The binder covers a pair of helices and their adjoining loops on a DUF493 domain-containing protein from a Lentisphaerota bacterium. This surface is rich in alanine, with larger hydrophobic side chains and a few charged ones among them. The binder is a nanobody of 119 residues, numbered sequentially along the chain rather than by an antibody scheme.

Target sequence: MQPFAIDEAEVYPATHHFRIIITAGSASRGAIEALLADFTVASPLQAGHASAGGRYQSLQVAVHLPCRADHLRLDQALRAIKGVRILL

Starting nanobody: QVQLVESGGGLVQAGGSLRLSCAASGYTSSIVFMGWYRQAPGKERELVAGINLRSGEAYYADSVKGRFTISRDNAKNTVYLQMNSLKPEDTAVYYCAALIRGEVAKIYWGQGTQVTVSS

Computed backbone of the complex, before any changes:
């Protein structure tokens, strides 16, 4: 099992980089910040590229994640916010 | 488990003001963020103002900055949206929303209140 699967100890703890897509100019950054308060943020949430046509804005954040369970919880929590999409 | 009750919508002329309120009740201890979404006909629901209930920090969409102000009362379960210098483009149904954290994060919605701005 372990030689052929990702060993959680070899992947976590780690700093993971997320790209998050919101509607450009929306207040959704605030909802994201509220969820991130429960996590250890290694690099603060910052604006990235706007999409073609300018309708969407990417945000980037780096989060220190102790384990896969915390990674999945953060991913699920971010996806619960209406109008938010995660690329990676 | 959380109920949101909005009030304060109505018809107003351009340049006018309205104040929306949203009271949260039920299991409110897990609410981390409250805000106002709006939805105009044929458009997607968008978050225009929100407040972090732990820090008190307010967030605004670019389209409303300087005109709208979100605030909360001392009980922290009621939020207000003061809408000034209203434009016809602000016409929409406004929904209060509460973001709950816990084992499974969730968003709760009010029933919505109509704001109509005539030119």

Every structure and outcome here is computed, and none has been measured. Each step alters the running best, initially the starting nanobody, and is compared with it.

## Step 1: L99→Y

The binder's L99, in CDR3, packs against the target's L35 and I81. Does L99→Y reduce predicted affinity?

Prediction: No, it leaves it about the same, and L99 stays. Tyrosine keeps the contact with target I81 and trades L35 for A31 and a hydrogen bond to the K82 backbone. The gains and the loss seem to cancel.

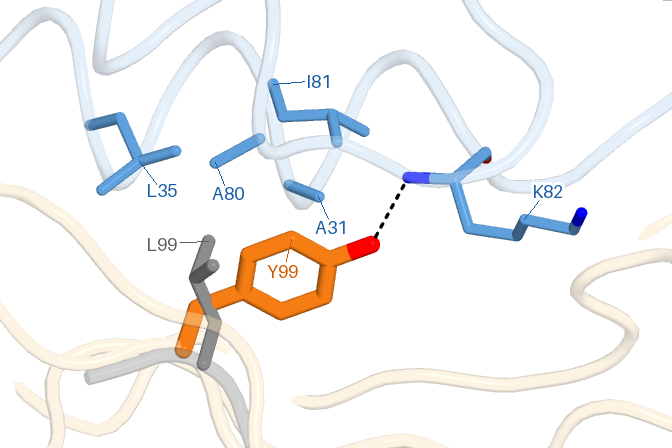
L99→Y near target A31, L35, I81 and K82, with the old side chain gray, the new one orange and target residues blue. Each close-up shows one of several predicted models, with close polar atoms joined by dashes; some don't hold up in repeat predictions, and the text doesn't count them.

## Step 2: Y59→Q

In CDR2, the binder's Y59 lies against target G30. Does Y59→Q undermine what the running best does well?

Prediction: Yes, severely, and the model finds no reliable pose. Glycine has no side chain, so it exposes a flat stretch of helix that a ring probably covers better than a flexible amide can. Y59 stays.

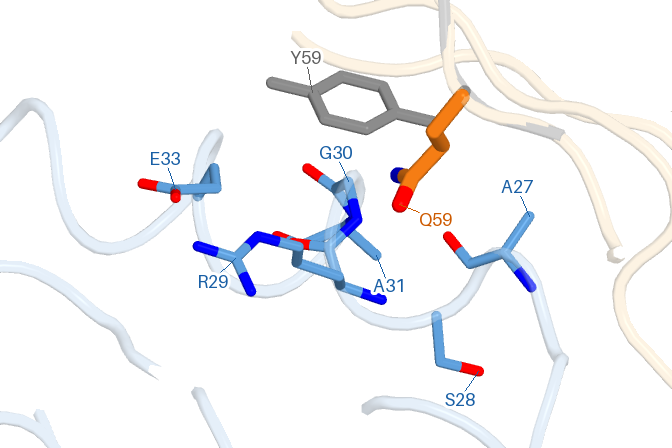
Y59→Q laid onto the earlier design's pose, near target A27, G30 and E33.

## Step 3: R54→M and A105→T

The binder's R54, in CDR2, forms a salt bridge with target D38 and a hydrogen bond to the A34 backbone. Its A105, in CDR3, rests on target A77 and makes a backbone hydrogen bond to Q76. Could R54→M with A105→T boost predicted binding?

Prediction: No, the pair likely reduces it greatly and is dropped. No convincing complex emerges. Methionine cannot form a salt bridge, but the threonine may also be responsible.

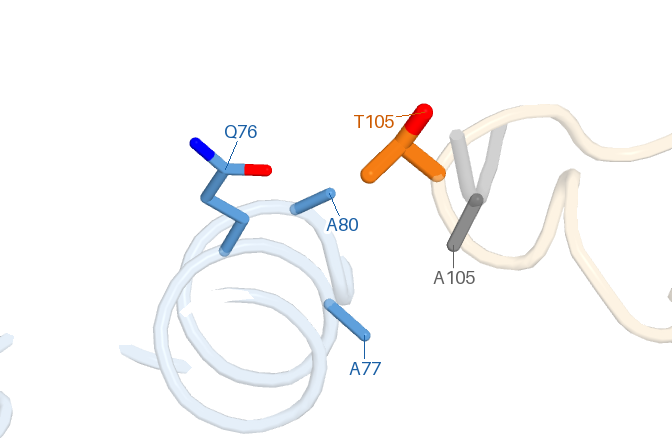
A105→T near target Q76, A77 and A80.

## Step 4: V32→R

The binder's V32, in CDR1, only grazes target A34. Does V32→R compromise predicted binding?

Prediction: Yes, badly, leaving the binder's placement uncertain. Although target D38 is nearby, a long, charged side chain probably fits poorly against the nonpolar A34 and L35. The change is discarded.

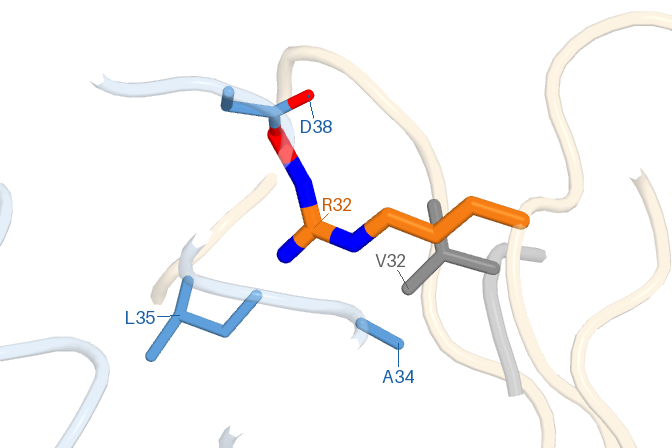
V32→R near target A34, L35 and D38.

## Step 5: V32→I

The same valine, with its faint contact to target A34, now grows by one carbon. What consequence does V32→I have for predicted binding?

Prediction: Binding becomes much stronger, and this is the new running best. I32 packs against both A34 and L35 on the target, although the binder's R101 no longer packs against D38. The extra carbon likely fills a hydrophobic gap that valine leaves open.

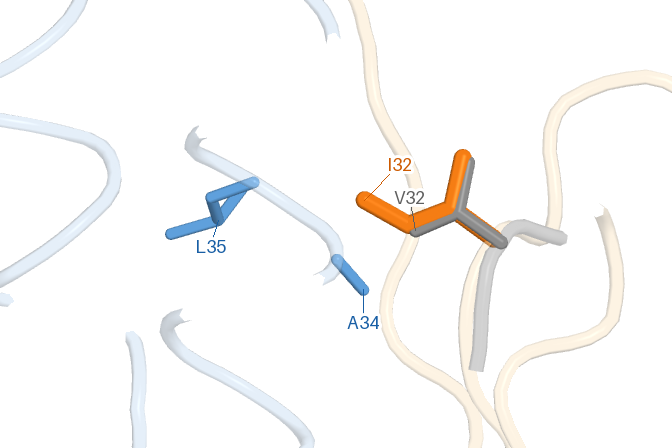
V32→I beside target A34 and L35.

## Step 6: R54→T

The binder's R54 still pairs with target D38 and bonds to the A34 backbone. How does R54→T alter the modelled interaction?

Prediction: The interaction is diminished, so R54 stays. Short and uncharged, threonine makes no lasting contact. The binder's G102 and V104 pick up contacts around target D38, but I32 loses its packing and Y37 loses a hydrogen bond to the target's K82 backbone. Arginine may therefore help position the wider interface.

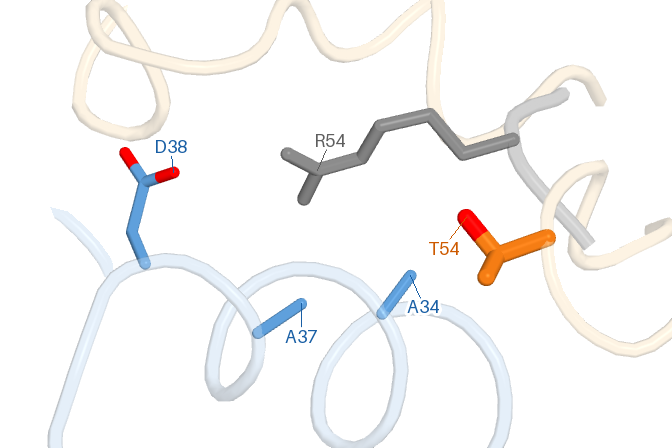
R54→T near target A34, A37 and D38.

## Step 7: L99→K

The binder's L99 sits against the target's hydrophobic L35 and I81. Does L99→K reduce predicted affinity?

Prediction: Yes, sharply, with no dependable pose, and the change is dropped. Since the bulkier tyrosine is tolerated, the likely problem is charge. Burying lysine's amino group among nonpolar side chains costs it the water that stabilizes it.

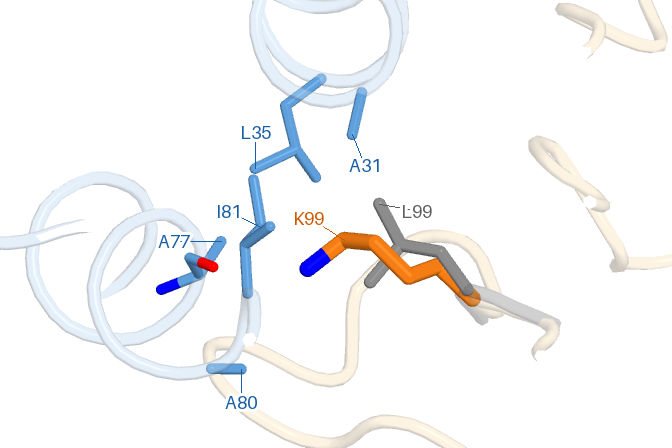
L99→K laid onto the earlier design's pose, near target A31, L35 and I81.

## Step 8: R54→H

Here histidine replaces the binder arginine that reaches target D38 and A34. Does R54→H undermine the running best?

Prediction: Yes, heavily, and R54 is kept. Histidine finds no stable partner. Binder L99, G102 and V104 gain contacts, but I32 leaves target L35, and the framework loses hydrogen bonds to target A27 and K82. Like threonine, histidine probably lacks the reach and dependable positive charge that D38 favors, though the contacts do not clearly explain its larger penalty.

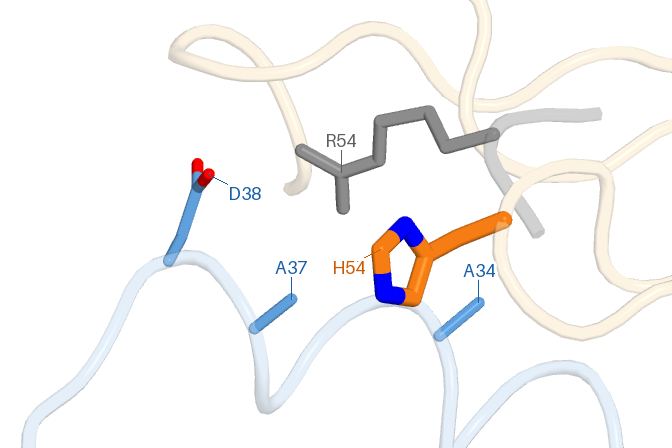
R54→H near target A34, A37 and D38.

## Step 9: I107→M

The binder's I107, in CDR3, just brushes target A80 and K82. Could I107→M boost predicted binding?

Prediction: Yes, it likely does, and M107 joins I32 in the running best. Methionine packs against target I81 and K82. Its longer, unbranched chain can presumably settle onto nonpolar surface that isoleucine struggles to reach.

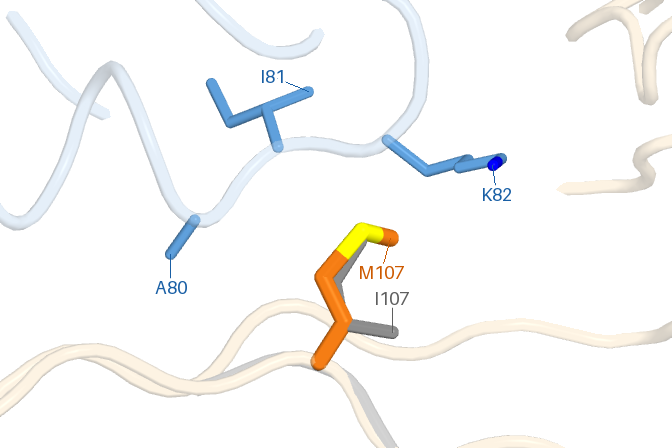
I107→M beside target A80, I81 and K82.

## Step 10: F33→W and A105→Q

The binder's F33, in CDR1, covers target G30, A31 and A34, while its A105 contacts target Q76 and A77. Does F33→W with A105→Q compromise predicted binding?

Prediction: Yes, greatly. The model cannot place the binder with confidence, and neither change is kept. Tryptophan may be too large for this site, but its effect cannot be separated from glutamine's.

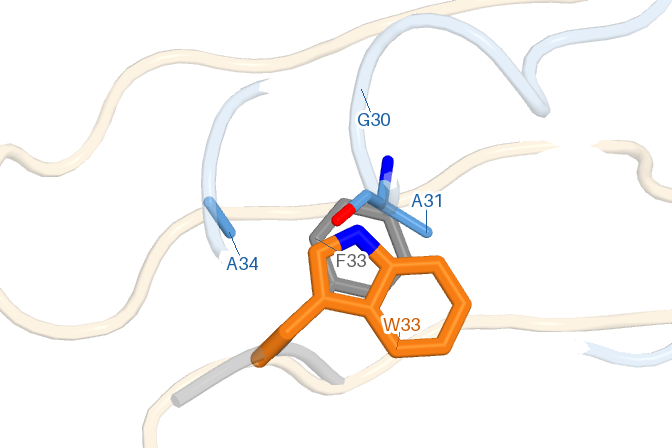
F33→W laid onto the earlier design's pose, near target G30, A31 and A34.

## Step 11: F33→W and M107→K

The binder's F33 lies over target G30, A31 and A34, and its M107 against target I81 and K82. What consequence does F33→W with M107→K have for predicted binding?

Prediction: Binding becomes much weaker, no clear pose emerges, and the pair is dropped. Besides any crowding from tryptophan, lysine would bring a positive charge close to the target's own K82. Either could be responsible.

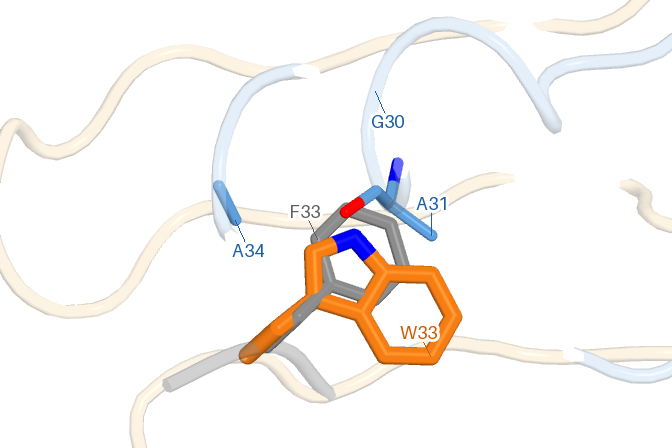
F33→W, from the variant with M107→K, laid onto the earlier pose near target G30, A31 and A34.

## Step 12: V104→I

The binder's V104, in CDR3, makes only glancing contact with target Q76. How does V104→I alter the modelled interaction?

Prediction: It leaves the interaction essentially unaltered, so V104 stays. Isoleucine also merely skims target Q76. The same swap helps at binder position 32, but here there seems to be no hydrophobic gap to fill.

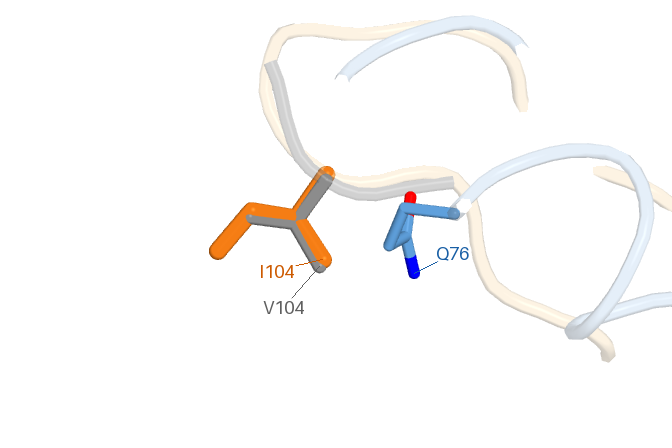
V104→I beside target Q76.

## Step 13: F33→W and M107→S

The binder's F33 again starts out on target G30, A31 and A34, and its M107 on I81 and K82. Does F33→W with M107→S reduce predicted affinity?

Prediction: Yes, steeply, with no trustworthy pose, so both are discarded. Serine is probably too short to replace methionine's packing. Tryptophan is common to three poor variants, which makes it a suspect, but none tests it alone.

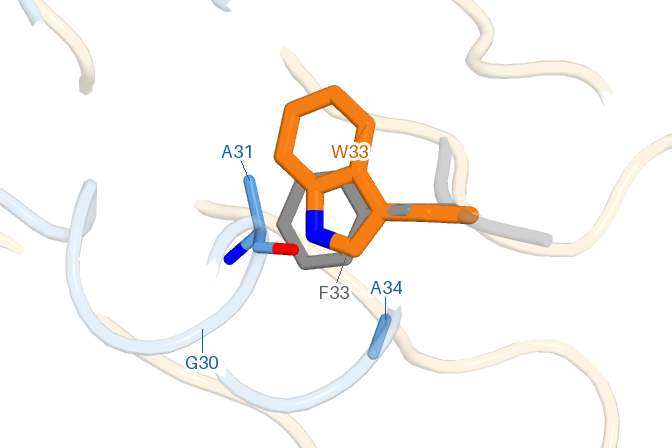
F33→W, from the variant with M107→S, laid onto the earlier pose near target G30, A31 and A34.

## Step 14: E57→K and A105→Y

The binder's E57, in CDR2, has no consistent contact with the target. Its A105 touches target A77 and makes a backbone hydrogen bond to Q76. Does E57→K with A105→Y undermine the running best?

Prediction: No, the pair builds on it, and both changes carry forward. Y105 keeps alanine's contacts, packs against target R73 and hydrogen-bonds to D38, linking the two helices. K57 only grazes target E33, but may offer it a more favorable charge. Binder Y59 now packs against and hydrogen-bonds to that glutamate, and R101 regains its packing on target D38, while M107 loses K82. Neither change can claim the gain alone.

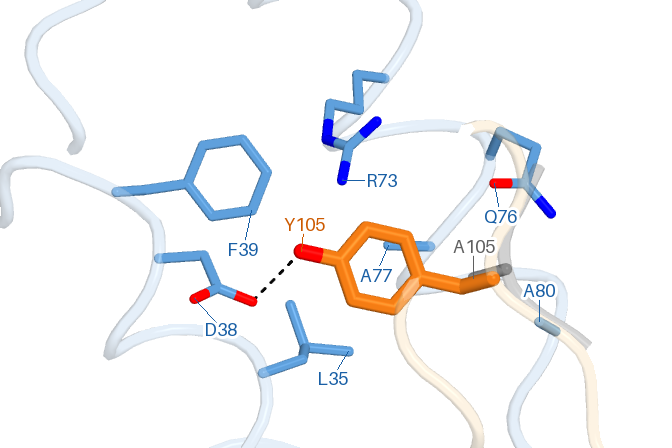
A105→Y among target D38, R73, Q76 and A77.

## Step 15: F33→H

The binder's F33 presents a nonpolar ring to target G30, A31 and A34. Could F33→H boost predicted binding?

Prediction: No, it likely reduces it drastically, and the pose becomes uncertain. Histidine is aromatic too, but smaller and more polar, and this patch offers its nitrogens little to bond with. F33 stays.

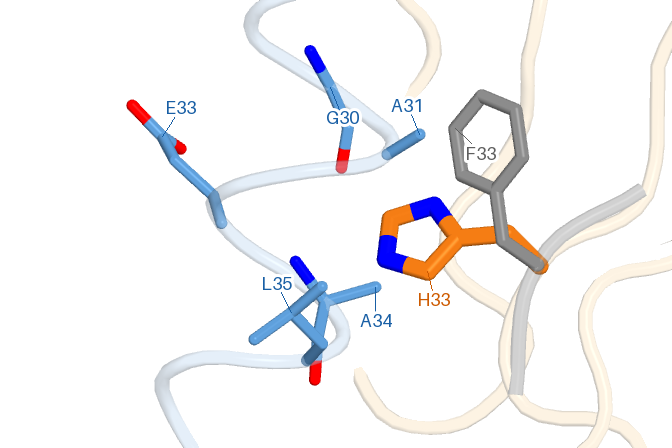
F33→H laid onto the earlier design's pose, near target G30, A31 and A34.

## Step 16: Y59→E and R101→E

The binder's Y59 now contacts target G30 and E33. Its R101, in CDR3, packs against and forms a salt bridge with target D38, though it also sits near the like-charged R73. Does Y59→E with R101→E compromise predicted binding?

Prediction: Yes, by a wide margin, and both are dropped. E59 packs against target A27 and G30 but brings a negative charge close to E33. E101 holds no contact, so that salt bridge is gone. Both plausibly hurt, in unknown proportions.

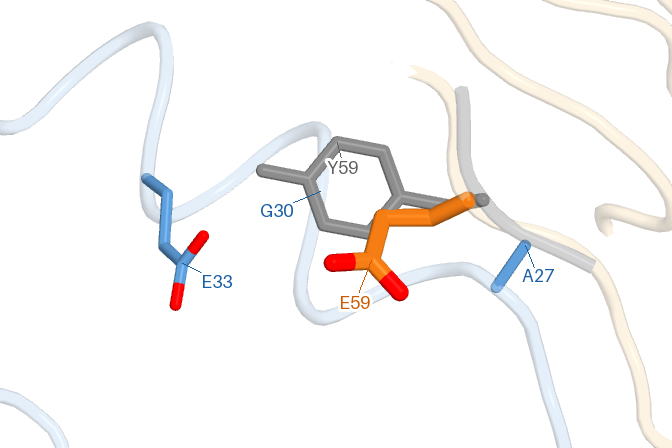
Y59→E near target A27, G30 and E33.

## Step 17: K57→H

The binder's K57 lightly touches target E33. What consequence does K57→H have for predicted binding?

Prediction: Binding becomes weaker, so K57 stays. Histidine makes no sustained contact. Binder Y105 gains a hydrogen bond to target R73, while L47 loses its backbone bond to target A27. Lysine's charge may matter more than its light contact suggests, since electrostatic attraction acts at a distance.

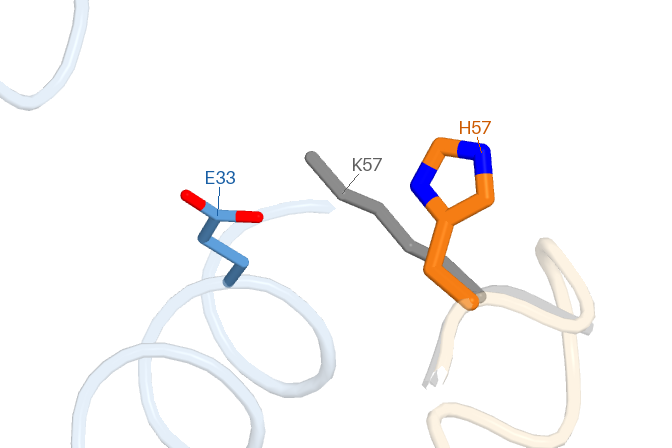
K57→H near target E33.

## Step 18: F33→N

A small amide now replaces the binder's ring over target G30, A31 and A34. How does F33→N alter the modelled interaction?

Prediction: The interaction is greatly diminished, no credible pose remains, and F33 is kept. As with histidine, a smaller and more polar side chain probably covers this nonpolar patch poorly.

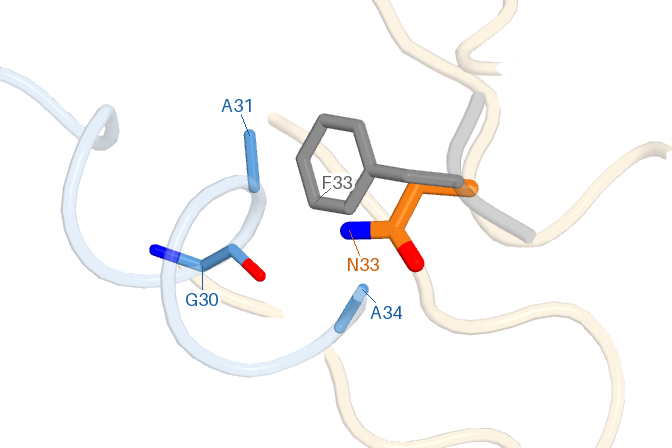
F33→N laid onto the earlier design's pose, near target G30, A31 and A34.

## What this target wants

The best design overall comes from step 14 and carries V32→I, E57→K, A105→Y and I107→M. It is predicted to bind much better than the starting nanobody, with a confidently modelled interface.

Final nanobody: QVQLVESGGGLVQAGGSLRLSCAASGYTSSIIFMGWYRQAPGKERELVAGINLRSGKAYYADSVKGRFTISRDNAKNTVYLQMNSLKPEDTAVYYCAALIRGEVYKMYWGQGTQVTVSS

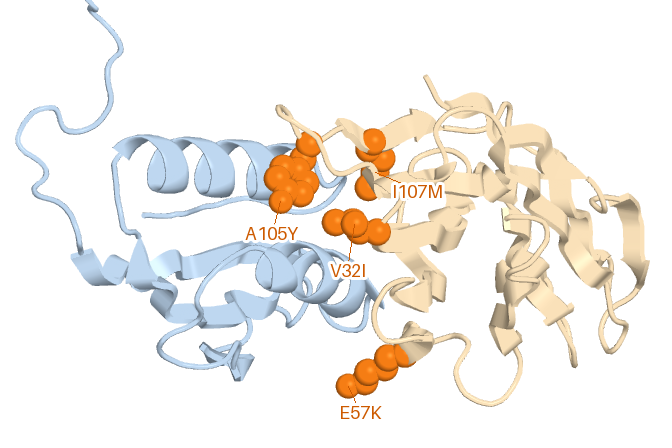
The final complex, with the target pale blue, the binder pale orange and the side chains that differ from the start as orange spheres.

The predictions favor a hydrophobic center. The binder's F33 covers target G30, A31 and A34, I32 fills in beside A34 and L35, and L99 and M107 meet I81. Tyrosine is tolerated at position 99.

Around that center, they favor positive charges facing the target's acids: binder R54 and R101 at D38, and K57 near E33. Binder Y59 combines a flat ring with a hydrogen bond to target E33, and Y105, tested only alongside K57, spans the helices. The framework contributes too, though it is never varied: Y37 and W109 meet target K82, while L47, A61 and D62 meet G25 through A27.

The predictions argue against positive charge at binder positions 32 and 99, smaller polar residues at 33, giving up the ring at 59, and replacing the arginine at 54 or swapping K57 for histidine. Tryptophan at 33 and glutamate at 59 or 101 also look unfavorable, though they appear only in paired changes.